The surface this antibody covered ran from an acidic helix, across a neighboring strand, to a hydrophobic patch rimmed by charged loops. It belonged to a Roadblock/LAMTOR2 domain-containing protein from the Terrabacteria group.

The target sequence was: MELDEILSNLIENVDGAIGAAVGGLDGLLVEQFPADARVPLSSLVAENANLIRNTVNAYKTVLNLGAVGEMIVQSDKVMSYLRPITGDFFLTLVLEPKGNLGKARLMSNEAVRQLKGTLS

The starting antibody Fv was: VH: QVQLVQSGSELKKPGASVKVSCKASEYTFTKYAMNWVKQAPGQGFEWMGWIGSFMEQRTYAQGFTGRFVFSLDTSVSTAYLQISSLKAEDTATYYCANLGQFKHSYWGQGTTVTVSS VL: DVVMTQTPPSLPVNPGEPASISCRSSQSLVDQFGHQQLHWYLQKPGQSPQLLIYKASKRASGVPDRFSGSGSGTDFTLKISWVEAEDVGVYFCSQNLDGRVTFGGGTKLEIK

Co-folded model of the target and the binder:
């Protein structure tokens, strides 16, 4: 299954989801869906890569508190749900502020499983 | 499955205004931009632009930046195209379309606007 | 804007014959992810358009396998391996490389 198909299935199954992307920890946008996303996914991936890299290093290496499983950034206009995929990649799922976080978490488990298979 | 249902065809005089509606019957209305496309009689398609519900962001194609206004009412999942100061050259069938969904595109049935004196 | 040049403008075909339609763009349609942002639509008489082929070569849901797309960069082809009466209509390509859409001029497919 191609990367954009995995992301499409993710956002179609999450109420309030408005875009999704796969990013590298180097800030490279690897894939997005939709192609005409209403949110700035390229810029979000670049910023989120910095957040994930710093947080993962802090928890795992500096503080010895284990692997980071997810991160959530809530603003007044969006909720960003962030998931590490592999050591070099992460998922960004963007929702409207009242989006269904529980469904986002559930559907992202499947998306991450599929992304691991495709990115390896 | 997405369905886009447009308002009925209209006959107008030059200088009048028209407001075409496009109601989405599925929950994908807020995920994808709504595109508007013009098809003049016997002609191909012209993309007019799109509107998104998230921040009501609007993009208008060249040539559609003046008399053409896109709007939304998210409470009833409806997009609107308003054309003011109608001219004979506005005679066309206007489509709303969701062009961003994977493996699919969804088009309204079209609304024919006829401008004649 | 990206200009889409489509040939031929008219294509009369006997039932059961193959058909081929060409679409050329004024610039490469390969996006930053390597996807070919070229799509093919059919508008049957009296109907709204329907998607046939997306990303140059992939069939949309429900489209028969006698429809195929090929090409890359700026040069694209839609093929029908055998034409049926239900295939009558206007075929057109489109691009949406940067979220701004342009269309080819269309090819009217008719049964002889």

H: and L: mark the antibody's heavy and light chains, each numbered sequentially; residues without a prefix are the target's. Every structure and binding effect here, however believable, was computed rather than measured. Each round was compared with the parent sequence, the best design up to that point.

The first round made the changes H:T28->S/H:G100->S/H:Q101->M. The threonine had only grazed E12, the glycine F33 and P34, and the glutamine E12 and F33. Predicted binding was improved, and this became the parent sequence. H:S100 now hydrogen-bonded to D36, while H:S28 had no lasting contact and H:M101 stayed marginal. The new bond was a plausible cause, though no change was tested alone.

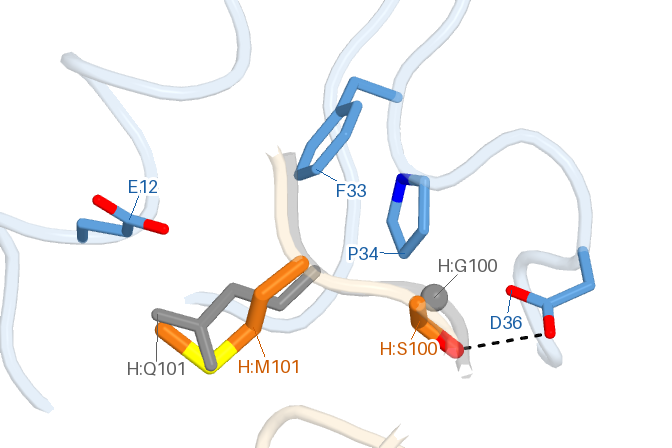
H:G100->S/H:Q101->M near E12, F33, P34 and D36, with old side chains gray, new ones orange and target residues blue. Throughout, dashed lines are the polar contacts of just the one model drawn; the text follows the consensus of the predictions, so the two can differ.

Next came H:F54->L/H:F102->P. H:F54 had rested against I18, V39 and V78, and H:F102 against D4, E5, S8 and F33. The calculation disfavored the pair, and it was dropped. Leucine reached only I18, and proline lost D4, so the smaller side chains probably covered too little surface.

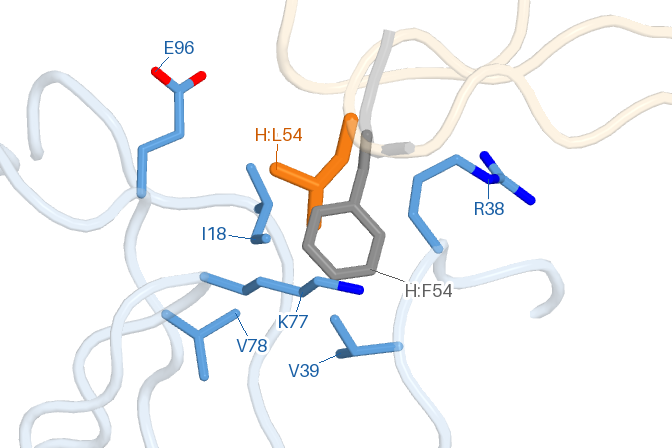
H:F54->L beside I18, V39 and V78.

Round three tried H:F54->L/L:H35->K, replacing the same ring on the hydrophobic patch and a histidine hydrogen-bonded to D4 and E31. The modelled interaction got weaker, so the parent sequence stood. Lysine formed salt bridges with E2, D4 and E31, but L:K55 lost its own with E2, and leucine again reached only I18. The added charge apparently could not make up for the losses.

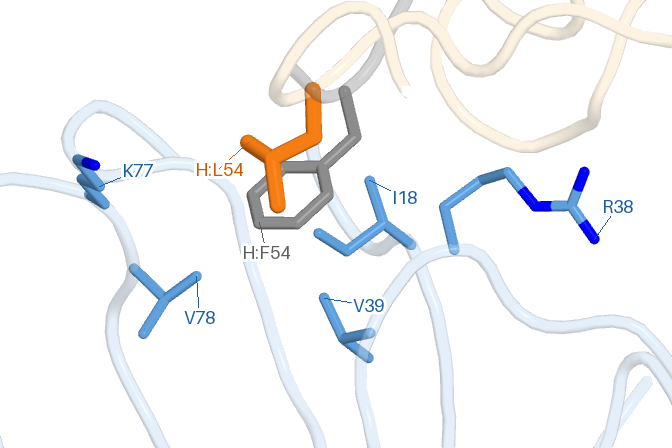
H:F54->L with I18, R38, V39, K77 and V78.

In round four, H:G52->M/H:E56->D altered two CDR-H2 residues that had no stable contact with the target. This design was predicted to bind better and was carried forward. Methionine lay against R38, L:N96 gained contact with D36, and H:D56 remained unengaged. Arginine's long side chain offers a packing surface, which the methionine may have exploited, although the two changes were never separated.

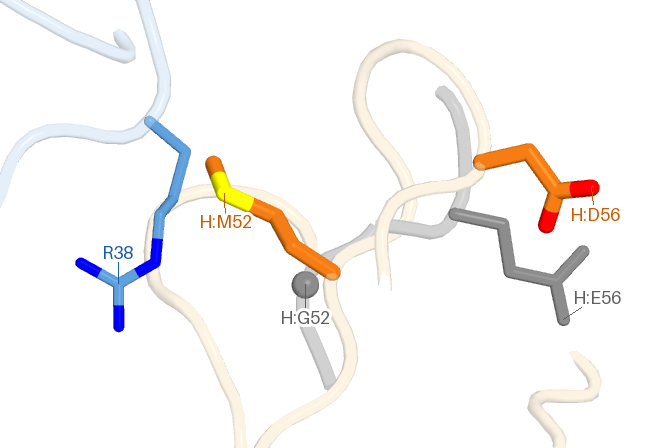
H:G52->M/H:E56->D shown with R38.

Round five was H:Y32->F/L:F33->W. The tyrosine had hydrogen-bonded to E12 and leaned on E12, F33 and P34; the light-chain phenylalanine had lain along L29 through Q32. Predicted binding was greatly reduced, and both changes were discarded. The complex could not be modelled reliably, so contacts offered no explanation. Either the missing hydroxyl or the bulkier ring might have been responsible.

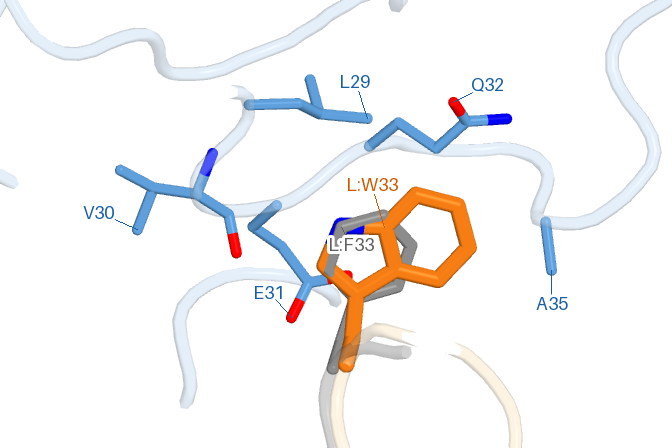
L:F33->W alongside L29, V30, E31 and Q32.

Then came H:F54->I/H:S100->D. The phenylalanine had covered I18, V39 and V78, while the serine had touched P34 and bonded to D36. The calculation strongly disfavored this design, and it was set aside. Isoleucine met I18 and E96 but neither valine. Aspartate gained a salt bridge with R38, yet sat close to the negative D36. Repulsion and poorer hydrophobic coverage were both likely costs.

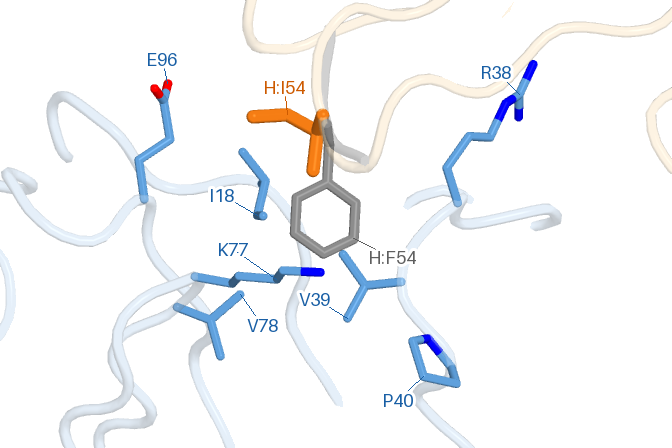
H:F54->I among I18, V39, V78 and E96.

Round seven made a single change, H:M55->Q, at a methionine that had rested on K77. Predicted binding was essentially unchanged, and the parent sequence kept its methionine. Glutamine found no steady partner, which suggested that the K77 contact contributed little.

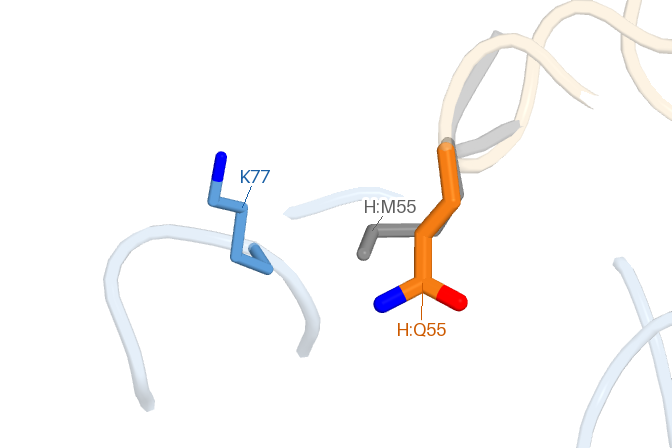
H:M55->Q next to K77.

Round eight, H:Y32->L, replaced the tyrosine that had bonded to E12 and contacted F33 and P34. The modelled interaction got much weaker, and tyrosine stayed. Leucine touched only I18. Nearby, H:T30 lost its hydrogen bond to E96, and H:K31 lost those to the backbone of V14 and A17. The tyrosine therefore seemed to position CDR-H1 as well as making contacts of its own.

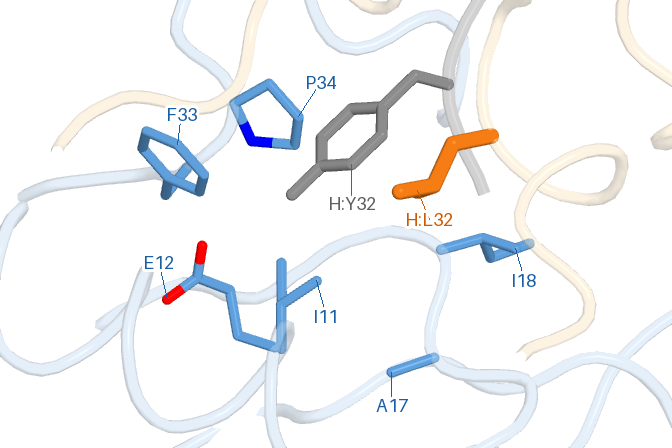
H:Y32->L with E12, I18, F33 and P34.

In round nine, H:S100->R/L:H35->R put arginines where serine had engaged P34 and D36 and histidine had bonded to D4 and E31. The design was predicted to bind far worse and was not kept. H:R100 formed a salt bridge with D36, as did L:R35 with D4 and E31. However, H:Y32 came away from F33 and P34, and H:T30 lost its bond to E96. The charges matched, but the long side chains may have displaced their neighbors.

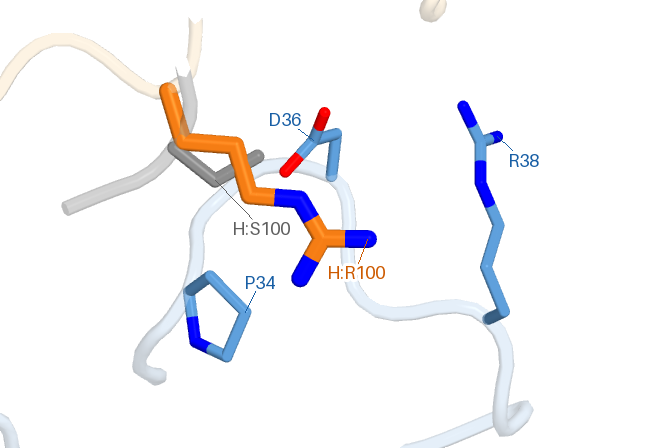
H:S100->R near P34, D36 and R38.

Round ten, H:F54->Q/L:D98->N, changed the ring on I18, V39 and V78 along with an aspartate that had no regular partner. Predicted binding was sharply reduced, leaving the parent sequence in place. Glutamine retained only I18, asparagine stayed unengaged, and the contacts of H:M55 with K77 and L:N96 with D36 disappeared. Like leucine and isoleucine, glutamine failed to span the patch, and its polar amide probably suited that surface poorly.

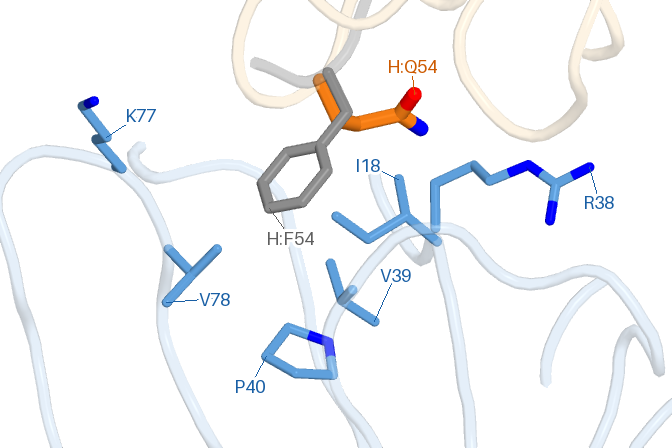
H:F54->Q beside I18, V39, P40 and V78.

Round eleven tested H:F102->L, where phenylalanine had lain against D4, E5, S8 and F33. The calculation favored the change, and it entered the parent sequence. Leucine kept the same partners, while H:K103 settled against E5 and H:Y32 lost contact with F33. The contacts did not clearly explain the gain; perhaps a smaller hydrophobic group fitted the helix more comfortably.

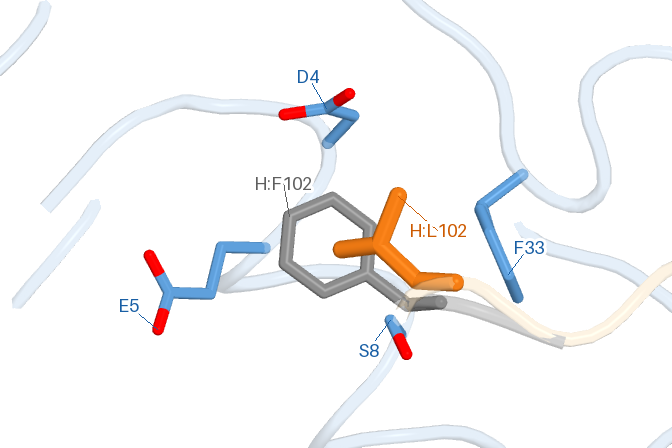
H:F102->L against D4, E5, S8 and F33.

Next was H:Y32->W/H:S100->Y. Both original residues had touched P34, with tyrosine hydrogen-bonded to E12 and serine to D36. The modelled interaction weakened, and neither change was retained. Tryptophan spread over I11, E12, F33 and P34, and the new tyrosine lay against D36, but both hydrogen bonds were gone. Extra ring surface seemed a poor substitute for well-placed hydroxyls.

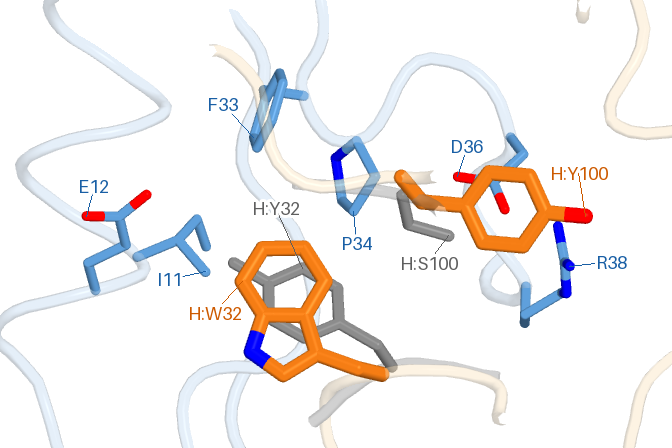
H:Y32->W/H:S100->Y with I11, E12, F33, P34 and D36.

Round thirteen combined H:T30->S/H:L99->I/H:L102->G. The threonine had bonded to E96, H:L99 had brushed D36, and H:L102 had covered D4, E5, S8 and F33. This design was predicted to bind much worse and was dropped. Serine preserved the E96 bond, isoleucine made no persistent contact, and glycine merely skimmed F33. Stripping the side chain from the helix was the likeliest cause, though it was not isolated.

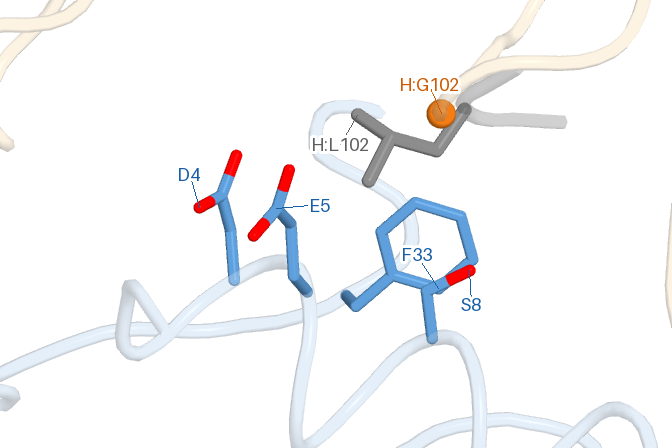
H:L102->G near D4, E5, S8 and F33.

In round fourteen, H:L102->Q alone replaced that leucine on D4, E5, S8 and F33. Predicted binding was reduced, so leucine remained. Glutamine held only F33, and L:K55 lost its salt bridge with E2. Since the two side chains are similar in size, this pointed to a preference for nonpolar character, despite the acids nearby.

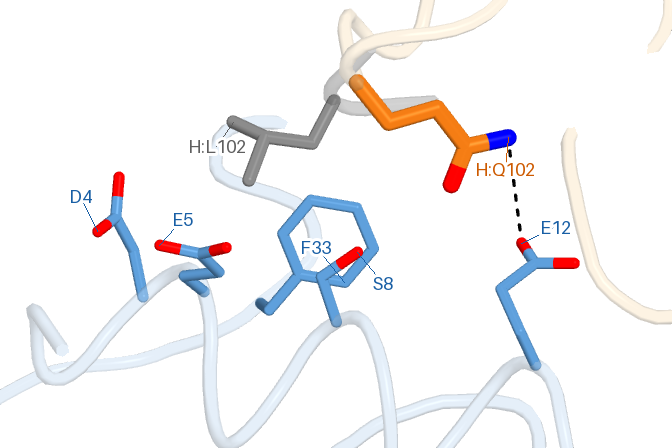
H:L102->Q with D4, E5, S8, E12 and F33.

Round fifteen tried H:S100->G/H:L102->Y, exchanging the serine at P34 and D36 and the leucine on the helix and F33. The calculation heavily disfavored the pair, and the parent sequence stood. Tyrosine kept the leucine's partners, but glycine lost P34 and the D36 bond. That loss may have mattered, as may the return of a bulky ring against the helix.

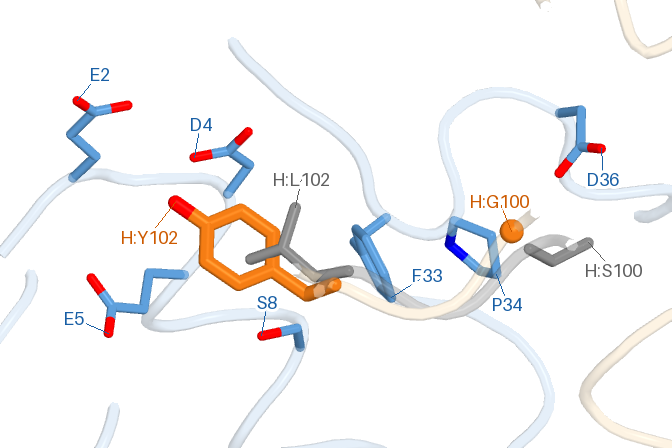
H:S100->G/H:L102->Y among D4, E5, S8, F33, P34 and D36.

Round sixteen made the changes H:Y32->H/L:R100->T/L:V101->T. The tyrosine had bonded to E12 and rested on E12 and P34; neither light-chain residue had held the target. The modelled interaction got weaker, and the changes were left behind. Histidine kept the E12 bond without the packing, the threonines made no stable contact, and L:N96 let go of D36. The smaller ring or an indirect shift in CDR-L3 could have been responsible.

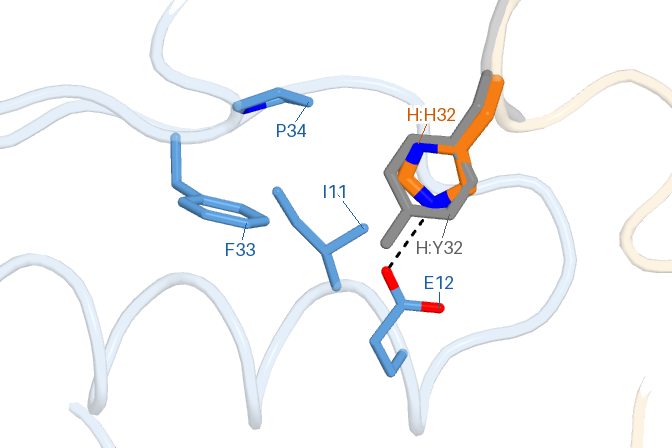
H:Y32->H beside I11, E12, F33 and P34.

The best design overall came from round eleven and carried H:T28->S/H:G52->M/H:E56->D/H:G100->S/H:Q101->M/H:F102->L. It was predicted to bind far better than the start, and its interface was modelled with confidence.

Its sequence was: VH: QVQLVQSGSELKKPGASVKVSCKASEYSFTKYAMNWVKQAPGQGFEWMGWIMSFMDQRTYAQGFTGRFVFSLDTSVSTAYLQISSLKAEDTATYYCANLSMLKHSYWGQGTTVTVSS VL: DVVMTQTPPSLPVNPGEPASISCRSSQSLVDQFGHQQLHWYLQKPGQSPQLLIYKASKRASGVPDRFSGSGSGTDFTLKISWVEAEDVGVYFCSQNLDGRVTFGGGTKLEIK

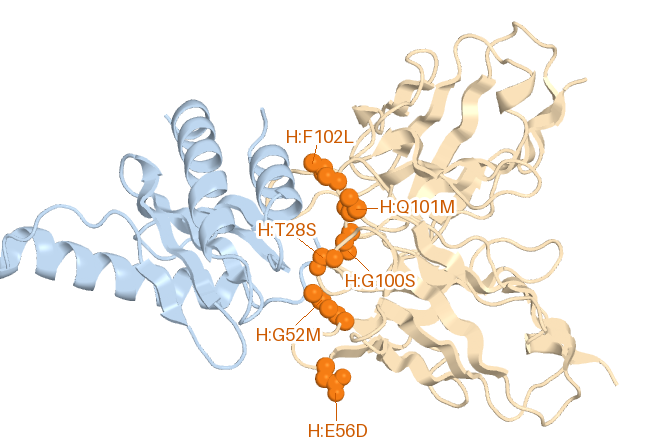
The whole final complex, with the target pale blue, the binder pale orange and side chains that differ from the start as orange spheres.

So what did this target want from a binder? The predictions favored phenylalanine at H:54 to span I18, V39 and V78, tyrosine at H:32 to combine packing with a bond to E12, and a medium-sized hydrophobic residue, leucine, at H:102. With less certain individual credit, they also favored a small hydroxyl at H:100 for D36 and methionine at H:52 against R38. Around these, H:K31 bonded to the target's backbone, L:F33 and L:H35 lined the strand, and H:K103, L:K55 and L:K58 met the acids near the N-terminus.

The calculation disfavored designs that shrank H:F54, replaced H:Y32, put glycine or glutamine at H:102, or brought acid or bulk to H:100. Even on this acidic surface, designs with added salt bridges were predicted to bind worse when existing packing and polar contacts were lost along the way.